# Minibinder design review: a Corynebacterium TIR domain-containing protein

The target is a TIR domain-containing protein from Corynebacterium sp.

Target sequence: MTTTAYYSFHHKNDDHRVRLVHEIDTVTGQPLLEKQEWDRVKAGGNRAVKEWVDEKMSASDVVIVLVGGESAGRHWVGHEIEQAWEDGIPLLGVRIHGLAGAEGEVGEEGEDPFGRVDGVHGVPLFDPTQRDEHGEIDSAATLATLRERLPEWAGQGVIGA

Starting binder sequence: SEREMTEEDRELERELEALKNKRKEFMKKHYGKGGLSQDDFFELMDIIFGIEKYQRKIRRRRQ

Co-folded model of the target and the binder:
């Protein structure tokens, strides 16, 4: 049985990197919103969107925050961290800034988002980033490392009190 | 006991007001244009989560 994860991420800045993570088949990420489900959720307003997020997280084995350069600044990511912690869903982070963006570019490392949420502590933040002999981020090696390690890391989430 | 408003209280109110203004500008930009793109939708929801966060913080300080 493959581990199911709810991936929390900055949709605009990290969309391409998250697609690379979603293609790793040893951990099953949540489907993106299907058109019909999306239309229904939007029609229900803010509360329906929050309920959808909470439902998808509670259906997953683990919540994994995919941390890019601006992830810690997003209130949406903070909500997902807080909800996972309060609901006792295993929680961990994985840095993705070393993965190639849509134009092949690497991102900034970014702040640890777990420190931004009151009461959350001890959450591991794994970093697959690999560098070449010149110290530059090697995105292909980073992805290979992430593909190898993600199923192991997905079992190491921390459960809130 | 504290004065009616501390500097921390004023900071929370400023953050909330900034987010409410951001929501107003978002709605002006997207009014009458049909459905939101996925990126725009997530931006709107981030504003909304932010507003609710600061409203909750302000409520807790009044308790």

All structures and binding effects here are computed estimates, untested by experiment.

## The middle and end of the binder's second helix

In round 1, the model says M45Q/E52T weakens the interface. In the parent sequence, here the starting binder, Met45 rests against the target's Val49 and Trp76, while Glu52 forms a salt bridge with the target's Lys50. The variant has no reliable placement. Polar glutamine probably suits that hydrophobic patch poorly, and threonine lacks the charge for the bridge, but neither effect is isolated.

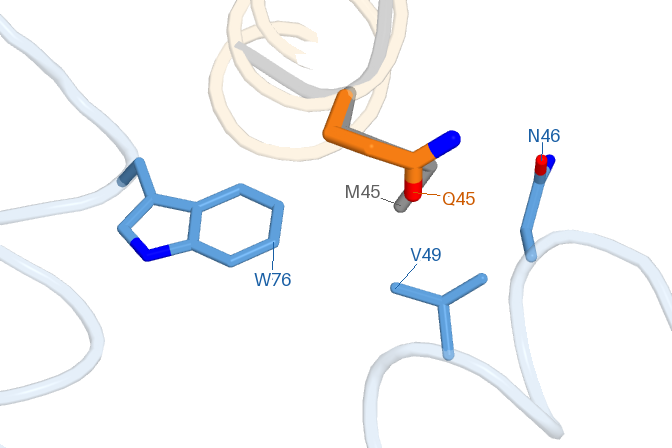
M45Q overlaid on the earlier pose near target Asn46, Val49 and Trp76, with the old side chain gray, the new one orange and target residues blue. The close-ups each come from a single predicted structure, whose polar contacts are dashed; only those that persist from model to model count as bonds in the text.

Round 2 brings L12Y/D46E, and predicted binding is up. Like the aspartate before it, Glu46 lies against the target's Arg74 and His75, pairs with Arg74's charge and hydrogen-bonds to the backbone of His75 and Trp76. Tyr12, on the binder's first helix, grazes target Asp118, where leucine had no lasting contact. The binder's Arg60 also gains salt bridges to target Glu82 and Glu86. Neither mutation can be credited alone, and both enter the parent sequence.

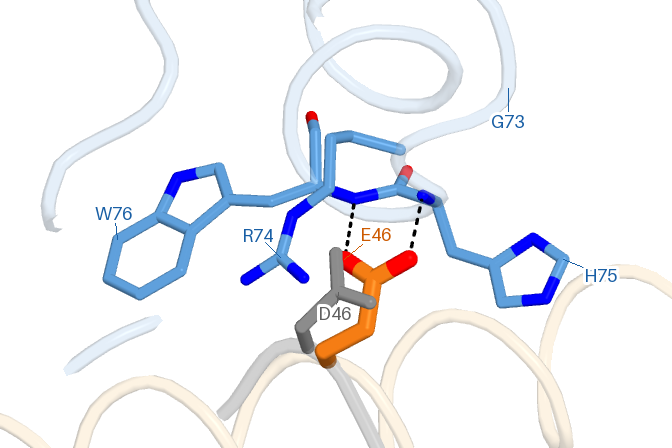
D46E beside target Arg74, His75 and Trp76.

In round 3's L36K/F49Y/E52R variant, the modeled bond with the target is much weaker than in the parent sequence. No dependable pose emerges. The binder's Phe49 had nestled among target Lys50, His75, Trp76 and His79, where an added hydroxyl may not fit. Arg52 would face target Lys50 with a like charge, and Lys36 puts another positive charge where a loop leucine brushed target Lys42.

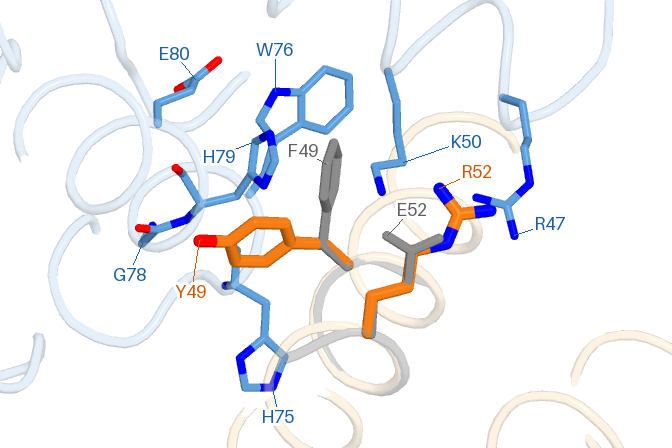
F49Y and E52R overlaid on the earlier pose near target Lys50, His75, Trp76 and His79.

Round 4 sets Y54W/R56D/K57R against the parent sequence, and the variant is predicted to bind far more weakly. Its position on the target is uncertain. The binder's Arg56 had paired with target Glu82, so charge reversal there is the likeliest cause. The other mutations are chemically milder: Tyr54 only skimmed target His75, and Arg57 keeps the charge with which lysine bridged to target Asp118.

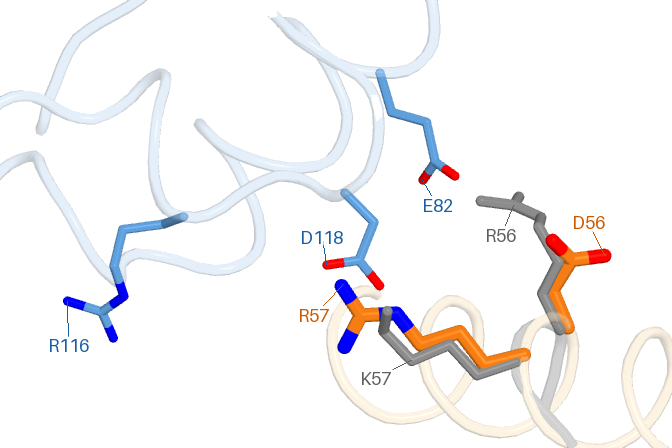
R56D and K57R overlaid on the earlier pose near target Glu82, Arg116 and Asp118.

## Around the target's Trp38, Arg74 and Trp76

For round 5, the model says E46D/F49L greatly weakens the interface, and it cannot place the variant with confidence. Aspartate at binder position 46 already made the same contacts as glutamate in the starting design, so suspicion falls on Leu49. Leucine is hydrophobic but lacks the flat ring that phenylalanine presents to the target's His75, Trp76 and His79.

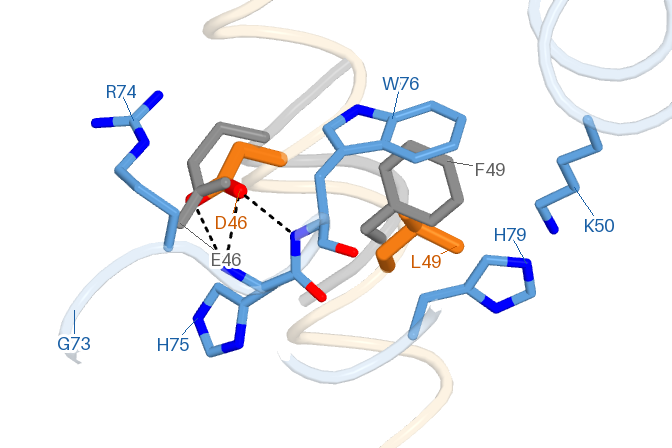
E46D and F49L near target Lys50, Arg74, His75, Trp76 and His79.

The forecast for F41G/R60Q in round 6 is that binding is down. The binder's Phe41 had covered target Trp38, Lys42 and Val49, and Arg60 had bridged to target Glu82 and Glu86. Glycine removes the ring and tends to loosen a helix, while glutamine removes the charge. Either could explain why the model finds no settled pose.

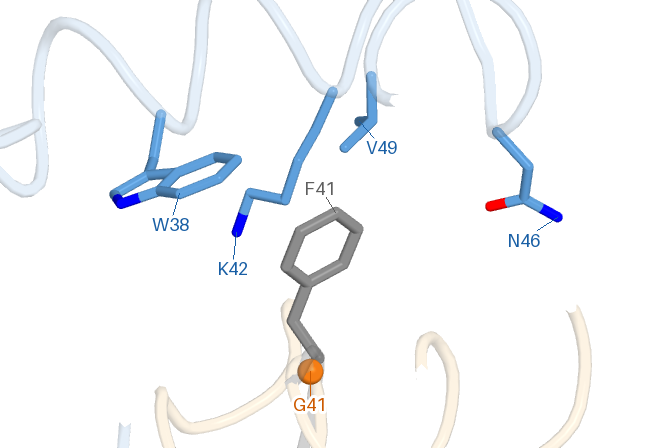
F41G overlaid on the earlier pose near target Trp38, Lys42 and Val49.

With E46N/R60N in round 7, computed binding is much weaker than in the parent sequence. Both binder positions lose their charge, and the docking becomes unreliable. Asparagine can hydrogen-bond, but it cannot replace the salt bridges from Glu46 to target Arg74 or from Arg60 to target Glu82 and Glu86.

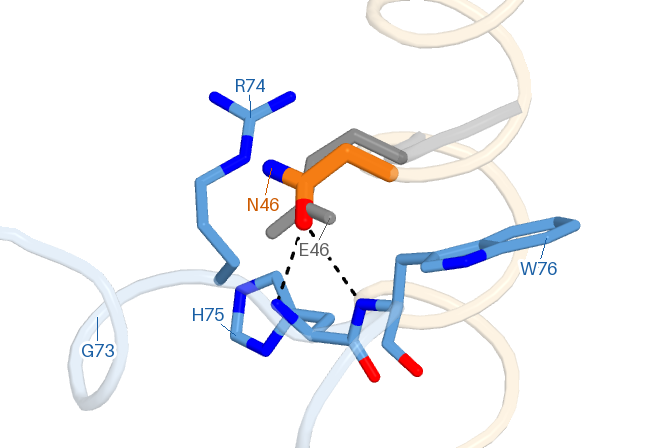
E46N beside target Arg74, His75 and Trp76.

Compared with the parent sequence, round 8's L19S/F42V is expected to bind far less tightly. No trustworthy complex results. The binder's Phe42 had sat against target His11, Trp38 and Trp76, an aromatic cluster that valine is probably too short to fill. Leu19 had no consistent target contact, though serine there might destabilize the binder's own fold.

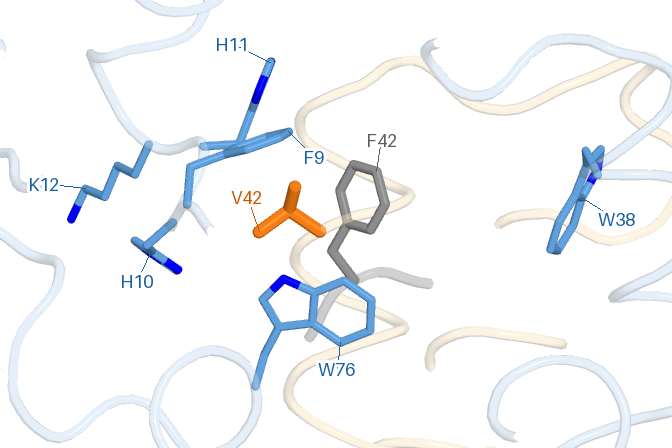
F42V near target His11, Trp38 and Trp76.

In round 9, the model has E46W/F49W sharply weakening the interface, leaving the pose unresolved. Tryptophan at binder position 46 gives up the charge that paired with target Arg74. At position 49 it remains aromatic but may be too bulky for the space beside target His75, Trp76 and His79.

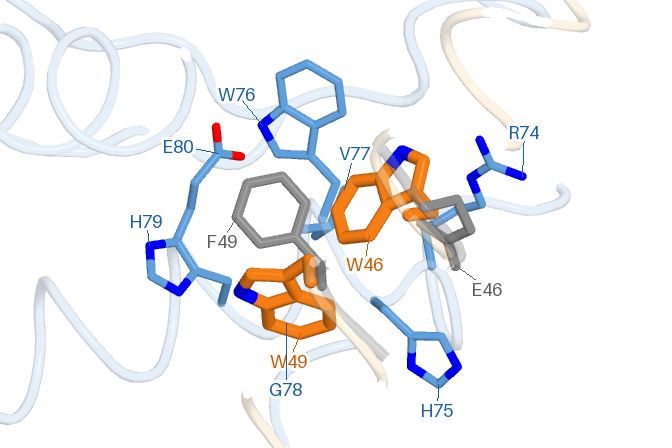
E46W and F49W overlaid on the earlier pose near target Arg74, His75, Trp76 and His79.

Round 10 tries F42P/I48V, and predicted binding drops steeply. The variant finds no convincing placement. Proline removes the ring that met target His11, Trp38 and Trp76, and it may distort the binder's second helix. Valine is a smaller change, trimming the isoleucine that leaned on target Asn46.

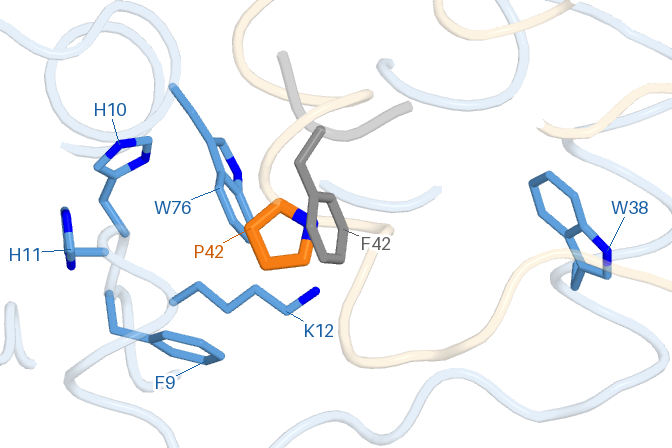
F42P near target His11, Trp38 and Trp76.

Round 11's Y12P/E46I variant has a much weaker modeled hold than the parent sequence, with no clear binding pose. Isoleucine offers neither a charge for target Arg74 nor a side-chain acceptor for the backbone of target His75 and Trp76. Proline replaces a tyrosine that just reached target Asp118 and may also disrupt the binder's first helix.

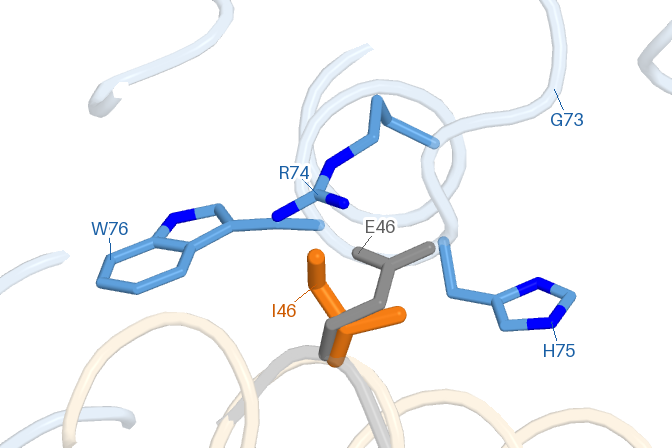
E46I overlaid on the earlier pose near target Arg74, His75 and Trp76.

## The start of the binder's second helix and the preceding loop

Set against the parent sequence, Q38E/E46D in round 12 is predicted to bind more weakly. Asp46 keeps the glutamate's contacts. The binder's Gln38 had lightly touched target Leu33, Lys35 and Trp38, whereas Glu38 presses against and hydrogen-bonds to target His11 and Trp38. These added contacts do not explain the decline, although partly burying a charge could carry a cost.

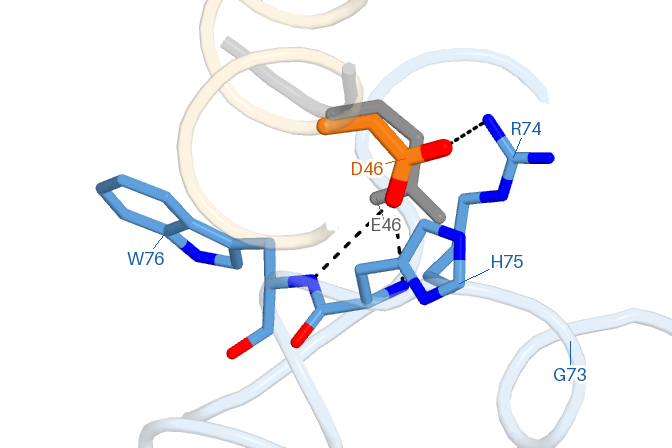
E46D beside target Arg74, His75 and Trp76.

In round 13, the model says G34K/L44Y/E46D strengthens the interface. Asp46 again preserves the contacts with target Arg74, His75 and Trp76. Tyr44 brushes target Asn46, where leucine had no regular contact, and the binder's Gln38 settles against target Lys35. Loop position 34 stays clear of the target. Since E46D also appeared in weaker variants, its companions may drive the gain, though none is tested alone. All three mutations join the parent sequence.

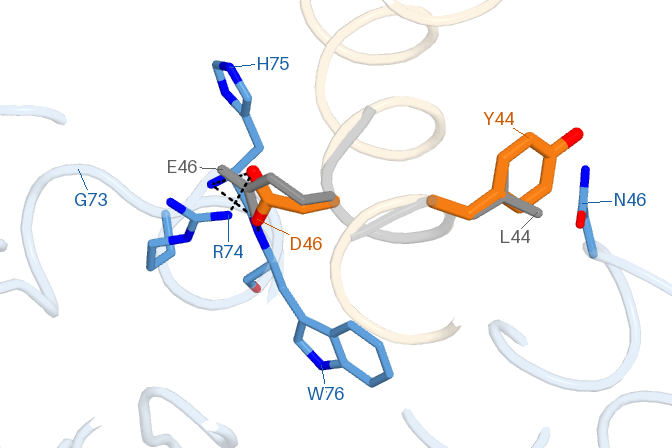
E46D and L44Y near target Asn46, Arg74, His75 and Trp76.

The call for round 14's Y12D/S37F/D39L is that predicted binding is far lower. The model cannot settle on a complex. Leu39 removes an acid that lay against target Lys12, and Phe37 adds bulk where a loop serine grazed target Lys35. Asp12 brings a negative charge near target Asp118. Any of these could contribute.

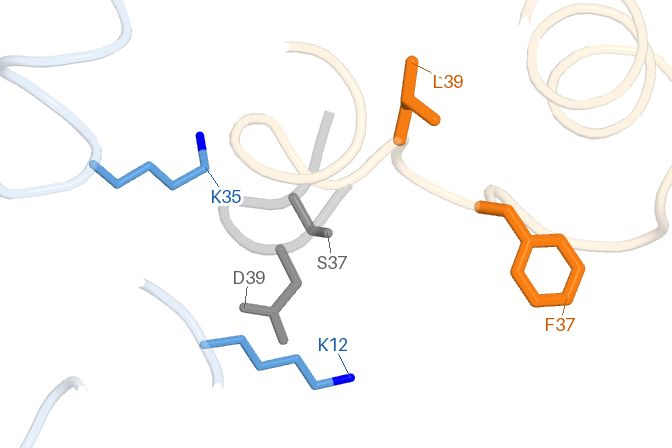
D39L and S37F overlaid on the earlier pose near target Lys12 and Lys35.

In round 15's F41V/D46T variant, the computed bond is much weaker than in the parent sequence, and the pose is in doubt. Valine probably cannot span target Trp38, Lys42 and Val49 as phenylalanine did, and threonine cannot form the salt bridge to target Arg74. Both are also branched near the backbone, which helices tolerate poorly.

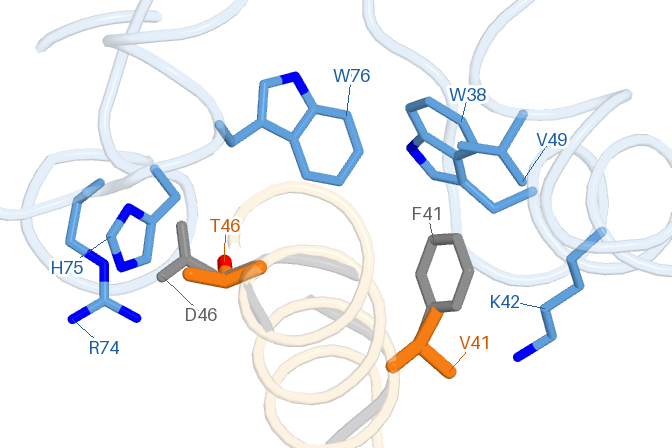
D46T and F41V overlaid on the earlier pose near target Trp38, Lys42, Val49 and Arg74.

Round 16 compares K34E/Q38D with the parent sequence, and the variant is expected to bind far more weakly. Asp38 trades glutamine's contact with target Lys35 for a salt bridge to target Lys42, and the binder's Asp39 gains a hydrogen bond to target His11. Position 34 still has no stable target contact. The contacts leave the loss unexplained, but both variants with an acid at position 38 fall behind in the model.

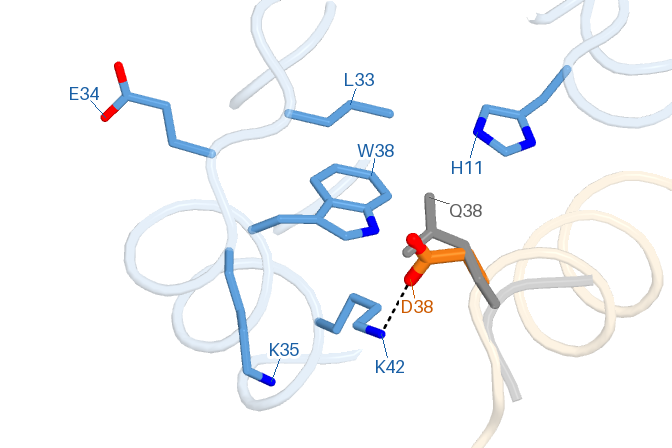
Q38D near target His11, Lys35, Trp38 and Lys42.

## The face toward target Val49 and the binder's first helix

For round 17, the model says Y12K/M45F/I48G weakens the interface. Phe45 keeps methionine's contacts with target Asn46, Val49 and Trp76 and extends to Trp38, Lys42 and Gly45. However, the binder's Phe41 loses target Trp38 and Val49, suggesting that the new ring crowds it out, and Glu52 loses its bridge to target Lys50. Gly48 only skims target Asn46, which isoleucine leaned on, and Lys12 loses tyrosine's faint contact with target Asp118.

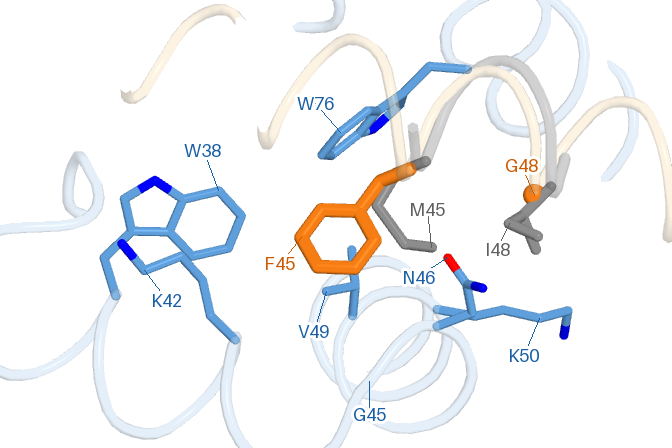
M45F and I48G near target Trp38, Lys42, Asn46, Val49 and Trp76.

Round 18 introduces K24A/F26I, and predicted binding is up. Both positions lie in the binder's first helix, without sustained target contact before or after. The binder's Tyr44 gains a hydrogen bond to target Asn46, so the effect may be indirect, perhaps through a shift in how the helices fit together. Both mutations are kept.

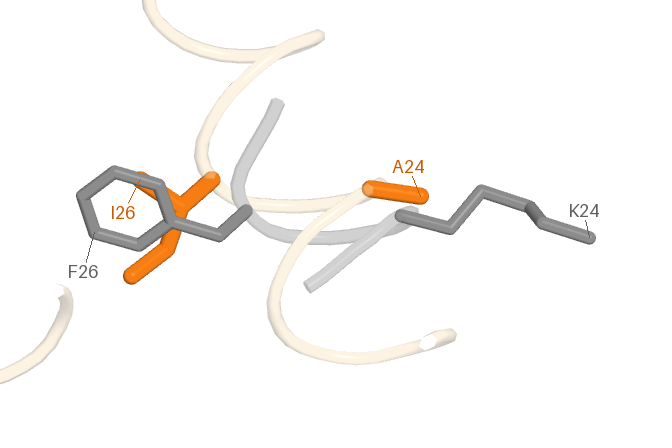
K24A and F26I, with no target residue close enough to be drawn.

## The interface as a whole

The round 18 variant is the best design overall, with a confidently modeled interface and far better predicted binding than the start. It carries L12Y/K24A/F26I/G34K/L44Y, and position 46 is back to aspartate.

Final binder sequence: SEREMTEEDREYERELEALKNKRAEIMKKHYGKKGLSQDDFFEYMDIIFGIEKYQRKIRRRRQ

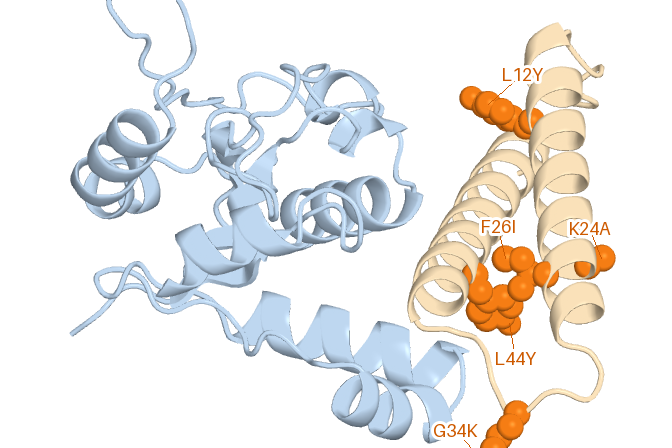
The final complex, with the target pale blue, the binder pale orange and side chains that differ from the start as orange spheres.

The predictions favor a binder whose second helix carries a hydrophobic core, though every round combines mutations, so individual preferences are inferences. Phe41 covers target Trp38, Lys42 and Val49. Phe42 meets target His11, Trp38 and Trp76, and Phe49 fits among target Lys50, His75, Trp76 and His79. Flexible Met45 lies between them, while Ile48 and Tyr44 attend to target Asn46.

Around that core, the model favors matched charges. Binder position 46 needs aspartate or glutamate to engage target Arg74 and the backbone of His75 and Trp76. The binder's Asp39, Glu43 and Glu52 face target Lys12, Arg74 and Lys50, respectively. Farther along, Lys53 hydrogen-bonds to target His75, Arg56 and Arg60 pair with target Glu82, and Lys57 pairs with target Asp118.

The predictions argue against replacing the three phenylalanines, neutralizing position 46, reversing paired charges, placing an acid at position 38, or putting proline or glycine in the helices. They favor preserving the core and exploring the positions around and behind it.